# Reading a nanobody interface, mutation by mutation

Our target is a DUF1748-domain-containing protein from Saccharomycetales: MAFFSKAIHISVDLALLAGFLAGIKKNTGIEPNVKLLNQPELEKYAYKYLELGDYLYNQSAEFMSSSYFFRRK

Our starting binder is a nanobody: QVQLVETGGGLVQPGGSLRLSCAASGFDFHYYDMGWARQVPGKGLEWVSRINSHGGPEYQDSVKGRFTISRDNAKSTVYLQMNSLKPEDTAVYYCAKGGYYDPDYSDLWGQGTQVTVSS

Folding the sequences together gives this model.
Amino acid sequence: MAFFSKAIHISVDLALLAGFLAGIKKNTGIEPNVKLLNQPELEKYAYKYLELGDYLYNQSAEFMSSSYFFRRK
Amino acid sequence: QVQLVETGGGLVQPGGSLRLSCAASGFDFHYYDMGWARQVPGKGLEWVSRINSHGGPEYQDSVKGRFTISRDNAKSTVYLQMNSLKPEDTAVYYCAKGGYYDPDYSDLWGQGTQVTVSS
């Protein structure tokens, strides 16, 4: 049970971080420097993770924009 | 629905001009790079032009000086003005949305519009 609980928490934290990074870039233009990994395979996976964050950010925003509980200002 | 819709293709004589339009919907257009690619008959898919989110263009060498990419963020539309068309420009032209981080990634494509340059 503890192993699965930790895996779920880590997965949620990673998803939140990815979405947060996408929001940072939309607001400031600042993004992770993926080239510092200096490994093409790692860079490929890092880009996939970061693009997931952009997707999650946009899906969350779309859901919130159609929700009664949020408003566009 | 998230989609890209190309228009403006057709048949034109060599030396002629066409303007392709790509209307985007369902996403925040101004945050993303946009581009055009083409599928030449009997050959693979090749990039033609890209435009970054603040209007900086890039072109494949074979079209530089003849094609002009532009965008209108208010209309969520990207354009490709094609001048001095040659028979080798004959292809299906696709509009593409760039990745948010990865310059070589595209996750959304249009249906394509045929451009034929022939006498």

Every structure and binding outcome here is computed, not measured. Numbering runs sequentially along each chain, without an antibody scheme.

The site is mostly helical. The target offers Ala22, Lys25 and Lys26 on one stretch, Glu31 in a loop, and Tyr47, Leu50, Glu51, Asp54 and Asn58 on another stretch. The binder meets these with Tyr31 and Tyr32 from its CDR1 loop, and Tyr100, Tyr101, Asp102 and Tyr105 from CDR3. Mutations are always in the binder, and each design is built on, and compared with, the best so far, which we call the baseline.

## 1. Tyr100Val and Asp102Gly

We begin in CDR3. Tyr100 lies against the target's Ala22, Lys25, Lys26 and Asp54, while Asp102 touches target Tyr47 and hydrogen-bonds through its backbone to target Glu51. The design ranks worse. It has no reliable placement, perhaps because both smaller residues give up contact surface.

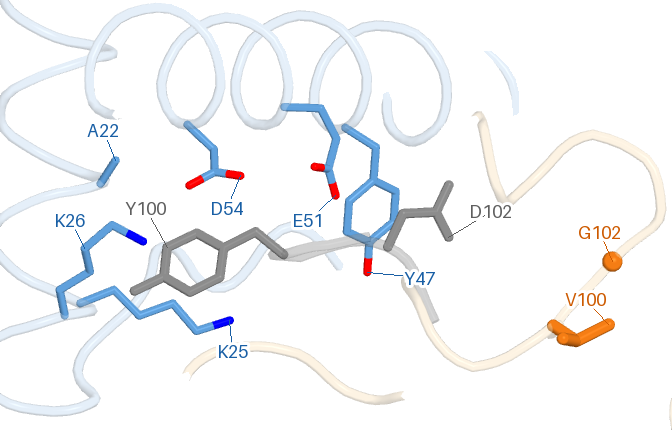
Tyr100Val and Asp102Gly on the baseline's pose, with old side chains gray, new ones orange, and target residues, including Lys26 and Tyr47, blue. Here and below, any dashes link polar atoms that lie close in one sampled model; the text follows the consensus of the predictions, so the two can differ.

## 2. Gly99Glu and Tyr101Phe

In CDR3, Gly99 grazes target Glu51. Tyr101 nestles among the target's Lys25, Glu31, Tyr47, Leu50 and Glu51 and hydrogen-bonds to its Ala22 backbone. These mutations are predicted to diminish binding, and the pose becomes uncertain. Phenylalanine lacks the bonding hydroxyl, and glutamate may repel target Glu51.

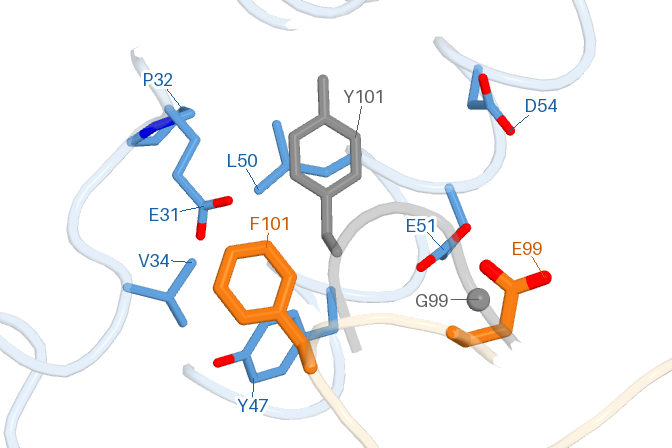
Gly99Glu and Tyr101Phe on the baseline's pose, near target Tyr47, Leu50 and Glu51.

## 3. Tyr100Val and Tyr105Gly

Here we remove two rings, one beside the target's lysines and one against its Glu51. The result is expected to be a weaker binder. No dependable complex emerges, and lost aromatic packing is a plausible cause.

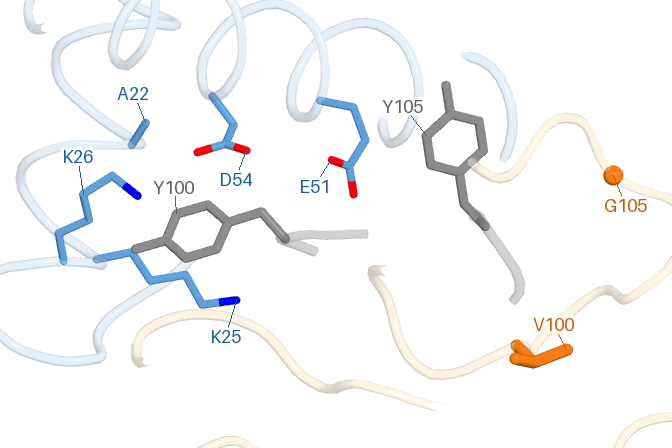
Tyr100Val and Tyr105Gly on the baseline's pose, near target Lys25, Lys26 and Glu51.

## 4. Tyr31Trp and Gly99Asn

Tyr31 rests on target Lys26, Gly99 skims target Glu51, and both now grow. The pair is predicted to be harmful. With the pose unresolved, we can only suspect crowding, or a loop that needs glycine's backbone freedom.

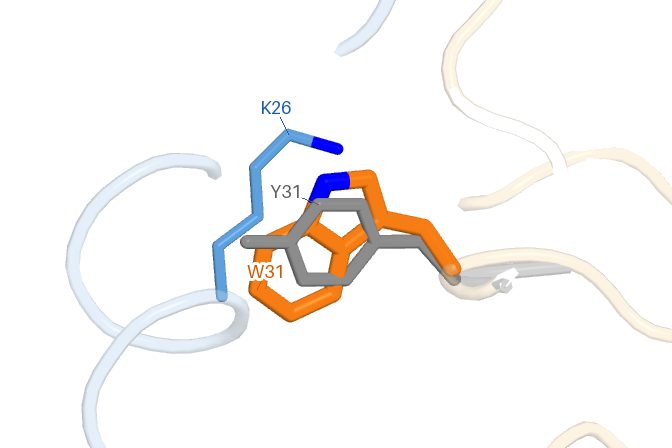
Tyr31Trp on the baseline's pose, beside target Lys26.

## 5. Tyr100Arg and Asp102Thr

Arginine replaces the ring against target Lys25, Lys26 and Asp54, and threonine takes the place beside target Tyr47. This design ranks worse and cannot be placed with confidence. Arginine could pair with the target's aspartate, but the lysines may repel it.

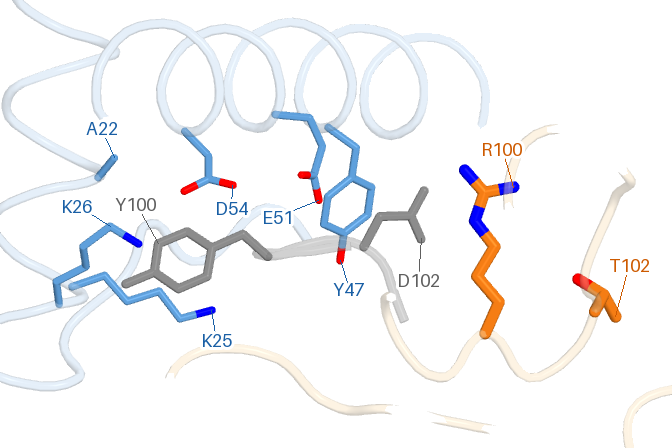
Tyr100Arg and Asp102Thr on the baseline's pose, near target Lys26, Tyr47 and Asp54.

## 6. Gly99Ser and Asp102Gly

Both old residues meet target Glu51, Gly99 lightly and Asp102 through a backbone hydrogen bond. The change is predicted to be damaging. The binding mode is unclear, though relocating a glycine could alter the loop's preferred shape.

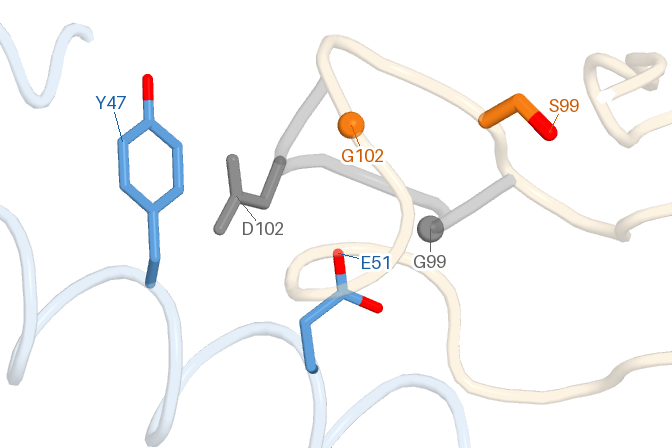
Gly99Ser and Asp102Gly on the baseline's pose, near target Tyr47 and Glu51.

## 7. Gly99Ser and Ser106Leu

The same serine near target Glu51 now accompanies a mutation at CDR3's Ser106, which has no lasting target contact. The design ranks worse, without a trustworthy pose. Suspicion falls on losing Gly99, although that is never tested alone.

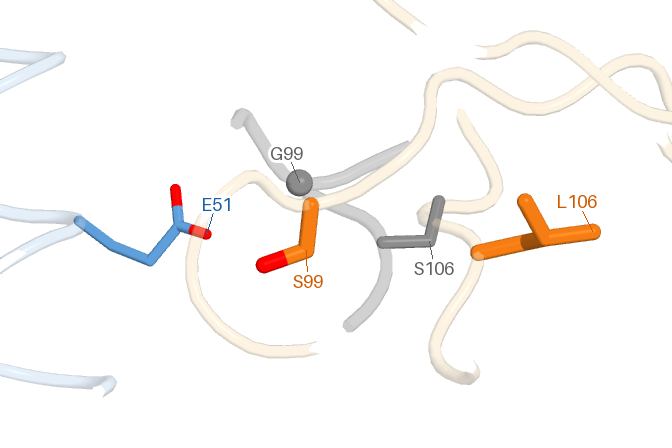
Gly99Ser and Ser106Leu on the baseline's pose, with target Glu51.

## 8. Tyr100Lys and Asp102Phe

Tyr100, against the target's lysines, becomes a lysine itself, and Asp102, against target Tyr47, becomes aromatic. We get what is expected to be a weaker binder. Its contacts are uncertain, but charge repulsion at 100 or bulk at 102 could be responsible.

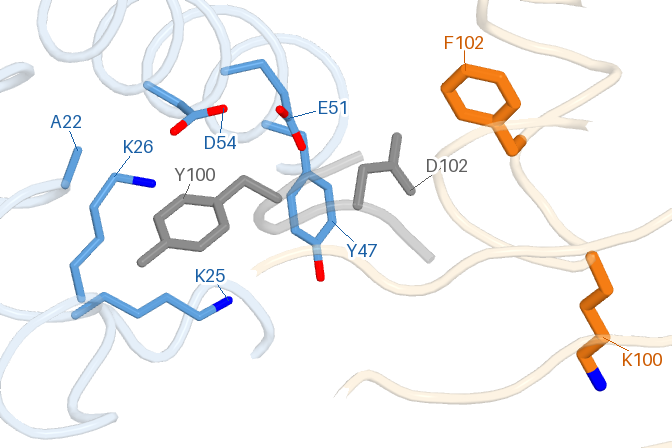
Tyr100Lys and Asp102Phe on the baseline's pose, near target Lys25, Lys26 and Tyr47.

## 9. Asp28Pro and Tyr105Phe

Asp28 in CDR1 has no regular partner on the target, while Tyr105 leans on target Glu51. These mutations are predicted to boost binding, and both enter the baseline.

Pro28 now touches target Asn58, and Phe105 keeps the contact its predecessor made. Elsewhere, binder Tyr32 gains a hydrogen bond to target Lys26, while Tyr100 loses touch with target Ala22. Proline restricts the backbone and may steady CDR1, but we cannot divide the credit between the mutations.

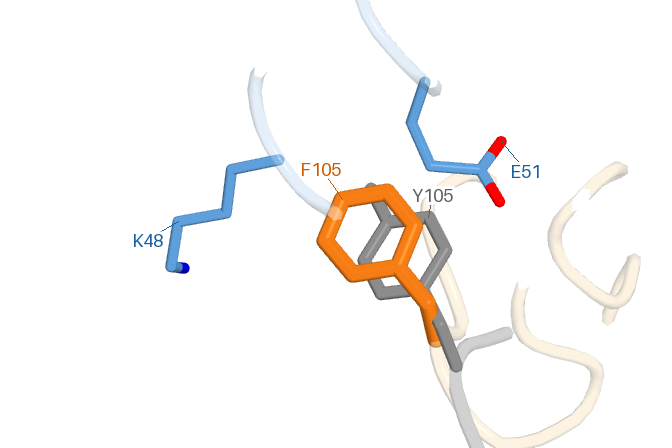
Tyr105Phe with target Lys48 and Glu51.

## 10. Pro28Thr and Tyr100Val

Now we exchange the proline on target Asn58 and the tyrosine on target Lys25, Lys26 and Asp54. The design ranks far worse. No convincing pose remains, possibly because both loops lose support together.

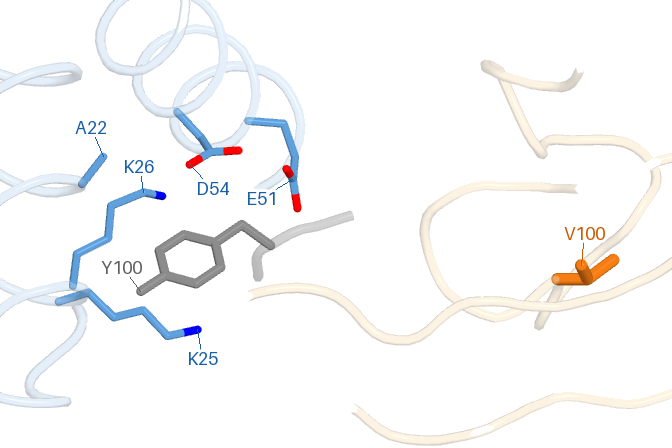
Tyr100Val on the baseline's pose, near target Lys25, Lys26 and Asp54.

## 11. Gly26Arg and Asp102Asn

CDR1's Gly26 only brushes target Gln59 and Glu62, and Asp102 meets target Tyr47 and Glu51. The pair is predicted to be tolerated, ranking about level, so the baseline stays.

Arg26 forms a salt bridge with target Glu62, Asn102 preserves the aspartate's contacts, and Phe105 slips off target Glu51. Gains and losses may cancel, so a new salt bridge need not improve a design.

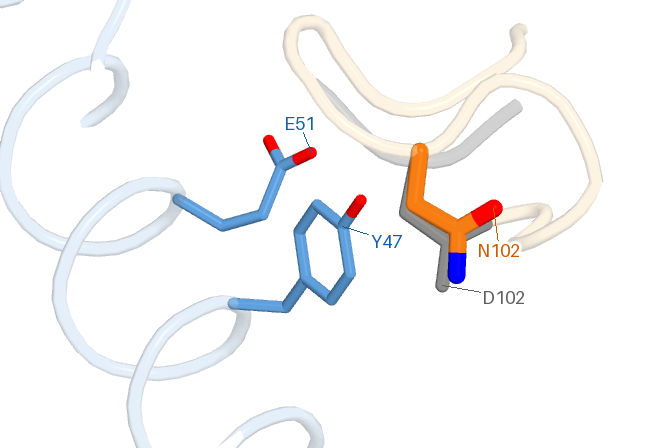
Asp102Asn with target Tyr47 and Glu51.

## 12. Gly26Met and Tyr100Gln

Methionine replaces the glycine near target Gln59 and Glu62, and glutamine replaces the ring along the target's lysines. This is predicted to be highly damaging. The complex is poorly defined. Glutamine can hydrogen-bond, but probably cannot stand in for a broad, flat ring.

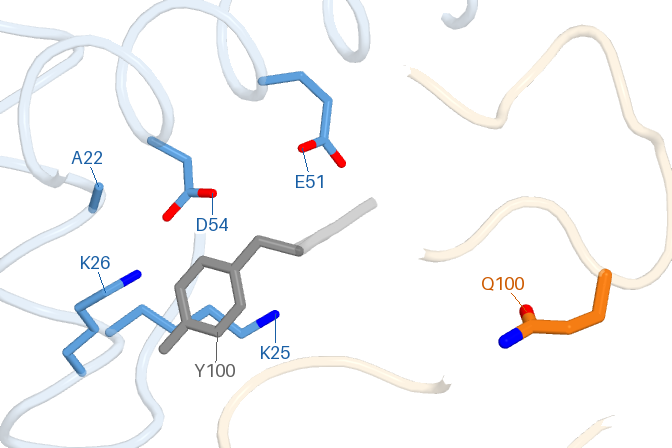
Tyr100Gln on the baseline's pose, near target Lys25, Lys26 and Asp54.

## 13. Phe27Asn and Tyr31Phe

In CDR1, Phe27 makes no consistent target contact, and Tyr31 lies on target Lys26. The design is expected to be a much weaker binder, and its placement is unreliable. Phe27 may support the loop from within, though the missing hydroxyl at 31 could also matter.

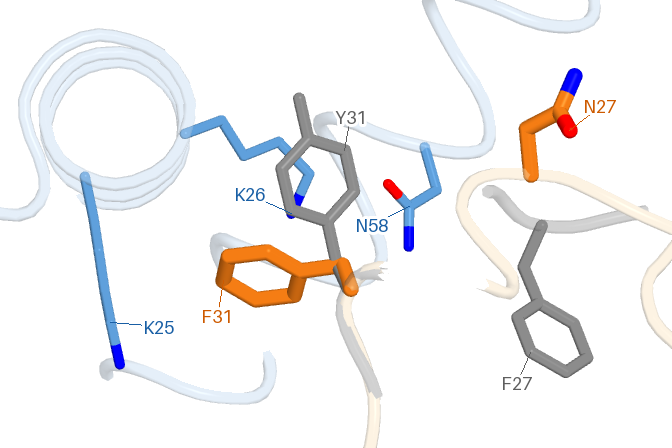
Phe27Asn and Tyr31Phe on the baseline's pose, near target Lys25, Lys26 and Asn58.

## 14. Asp33Ala and Asp102Gly

We replace two acids: Asp33 in CDR1, without a stable target contact, and Asp102, beside target Tyr47 and Glu51. The design ranks far worse. There is no firm pose to read, but glycine may loosen CDR3, or Asp33 may have a structural role.

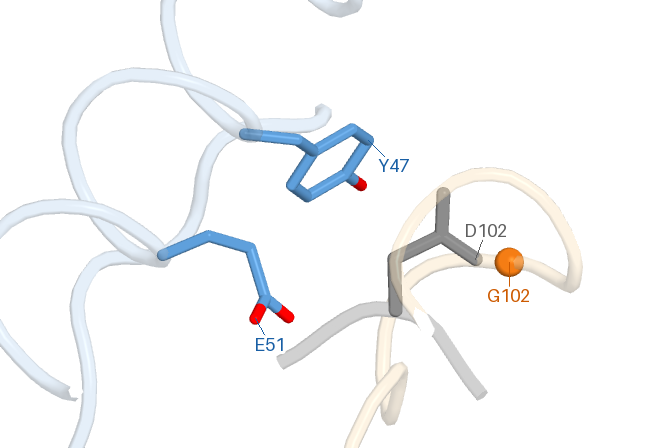
Asp102Gly with target Tyr47 and Glu51.

## 15. Asp102Asn and Phe105Tyr

Asp102, touching target Tyr47 and Glu51, loses its charge, and Phe105, against that same glutamate, returns to tyrosine. The combination is predicted to be advantageous and becomes the baseline.

Asn102 keeps both the packing and the backbone hydrogen bond, while Tyr105 makes no persistent contact. Removing a negative charge near target Glu51 may ease repulsion. Still, asparagine brings no net gain in design 11, so its partner mutation seems to matter.

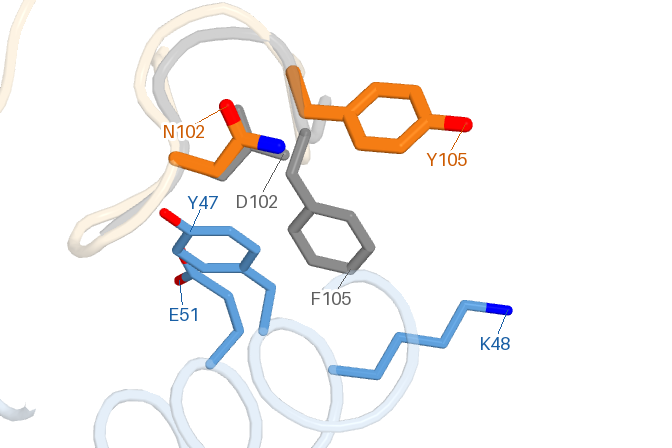
Asp102Asn and Phe105Tyr with target Tyr47, Lys48 and Glu51.

## 16. Tyr100Glu and Tyr101Asn

Between them, these tyrosines span the target from Lys25 and Lys26 to Tyr47, Leo50 and Asp54. Replacing them is predicted to diminish binding sharply. The binder finds no clear position, suggesting that an acid near the lysines cannot repay the loss of both rings.

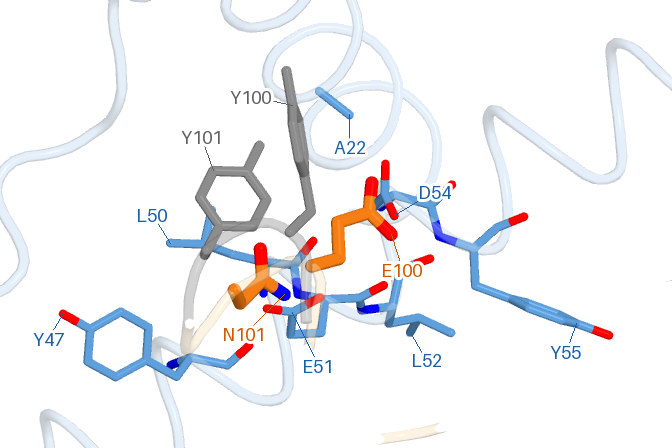
Tyr100Glu and Tyr101Asn on the baseline's pose, near target Tyr47, Leo50, Glu51 and Asp54.

## 17. Tyr100Phe and Asn102Asp

Tyr100 gives up the hydroxyl that bonds to the backbone of target Lys26, and Asn102, by target Tyr47 and Glu51, becomes acidic again. The pair is predicted to be very harmful, leaving the pose in doubt. Since earlier baselines accommodate Asp102, the hydroxyl probably matters, though the restored charge may contribute.

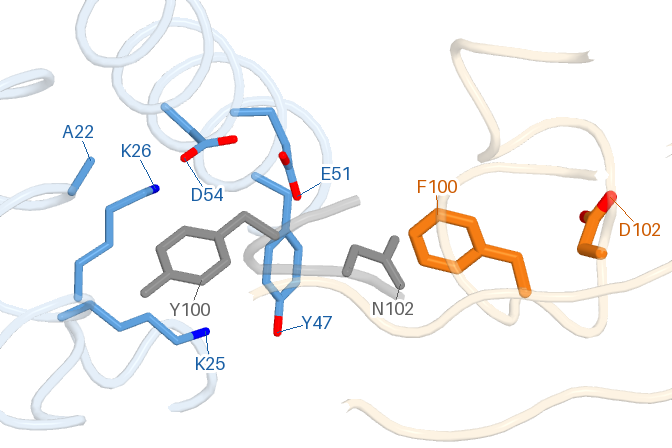
Tyr100Phe and Asn102Asp on the baseline's pose, near target Lys26, Tyr47 and Glu51.

## 18. His54Glu and Ser106Ala

Neither His54 in CDR2 nor Ser106 in CDR3 maintains contact with the target. The design ranks better, and we carry both mutations forward. The new residues make no regular contact either, so the contacts do not explain this gain.

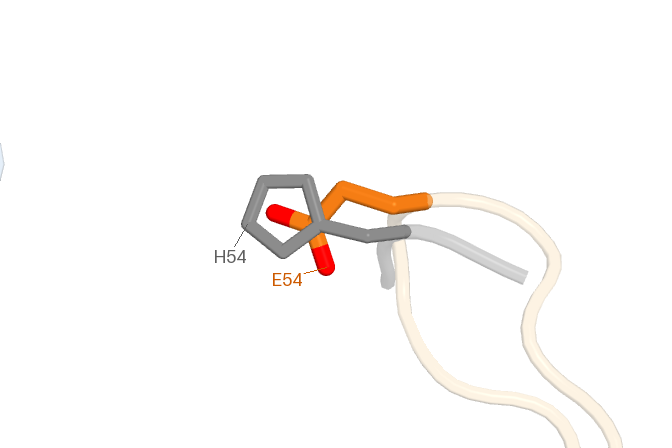
His54Glu, with no target residue close enough to draw.

## 19. Gly99Thr and Asn102Tyr

Larger residues replace Gly99, at the edge of target Glu51, and Asn102, against target Tyr47. This design ranks far worse. Its pose is unsettled, plausibly because added bulk distorts the loop around Tyr100 and Tyr101.

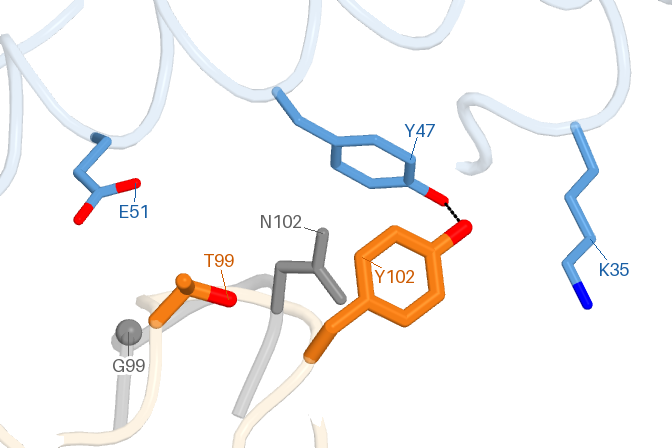
Gly99Thr and Asn102Tyr with target Lys35, Tyr47 and Glu51.

## What this target wants

The best overall is design 18: QVQLVETGGGLVQPGGSLRLSCAASGFPFHYYDMGWARQVPGKGLEWVSRINSEGGPEYQDSVKGRFTISRDNAKSTVYLQMNSLKPEDTAVYYCAKGGYYNPDYADLWGQGTQVTVSS

It carries Asp28Pro, His54Glu, Asp102Asn and Ser106Ala, ranks far better than the start, and has a confidently predicted interface.

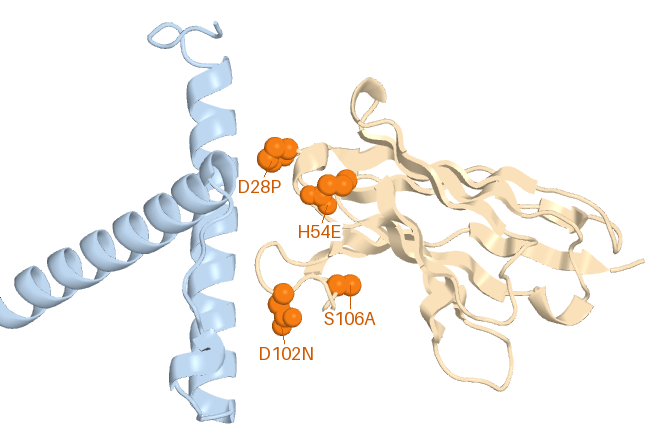
The final complex, with the target pale blue, the binder pale orange, and side chains that differ from the start as orange spheres.

The predictions favor tyrosines at binder positions 100 and 101, apparently for both ring and hydroxyl. Tyr100 lies against the target's Lys25, Lys26 and Asp54 and bonds to its Lys26 backbone. Tyr101 fits among the target's Lys25, Glu31, Tyr47, Leu50 and Glu51 and bonds to its backbone at Leu21 and Ala22.

Target Glu51 also holds the binder's backbone from 100 to 102, and the favored loop has glycine at 99 and a compact, neutral asparagine at 102. Binder Asp107 remains close to that glutamate, a possible repulsion left untested.

In CDR1, the predictions favor Pro28 against target Asn58, Tyr31 against target Lys26, and Tyr32 hydrogen-bonding to target Lys26, Asp54 and Asn58. The binder's Glu54 and Ala106 are favored together, for reasons we cannot see.

They disfavor replacing either central tyrosine, adding a side chain at 99, or putting glycine, threonine or an aromatic ring at 102. Because the mutations come in pairs, each of these preferences is an inference from the whole series.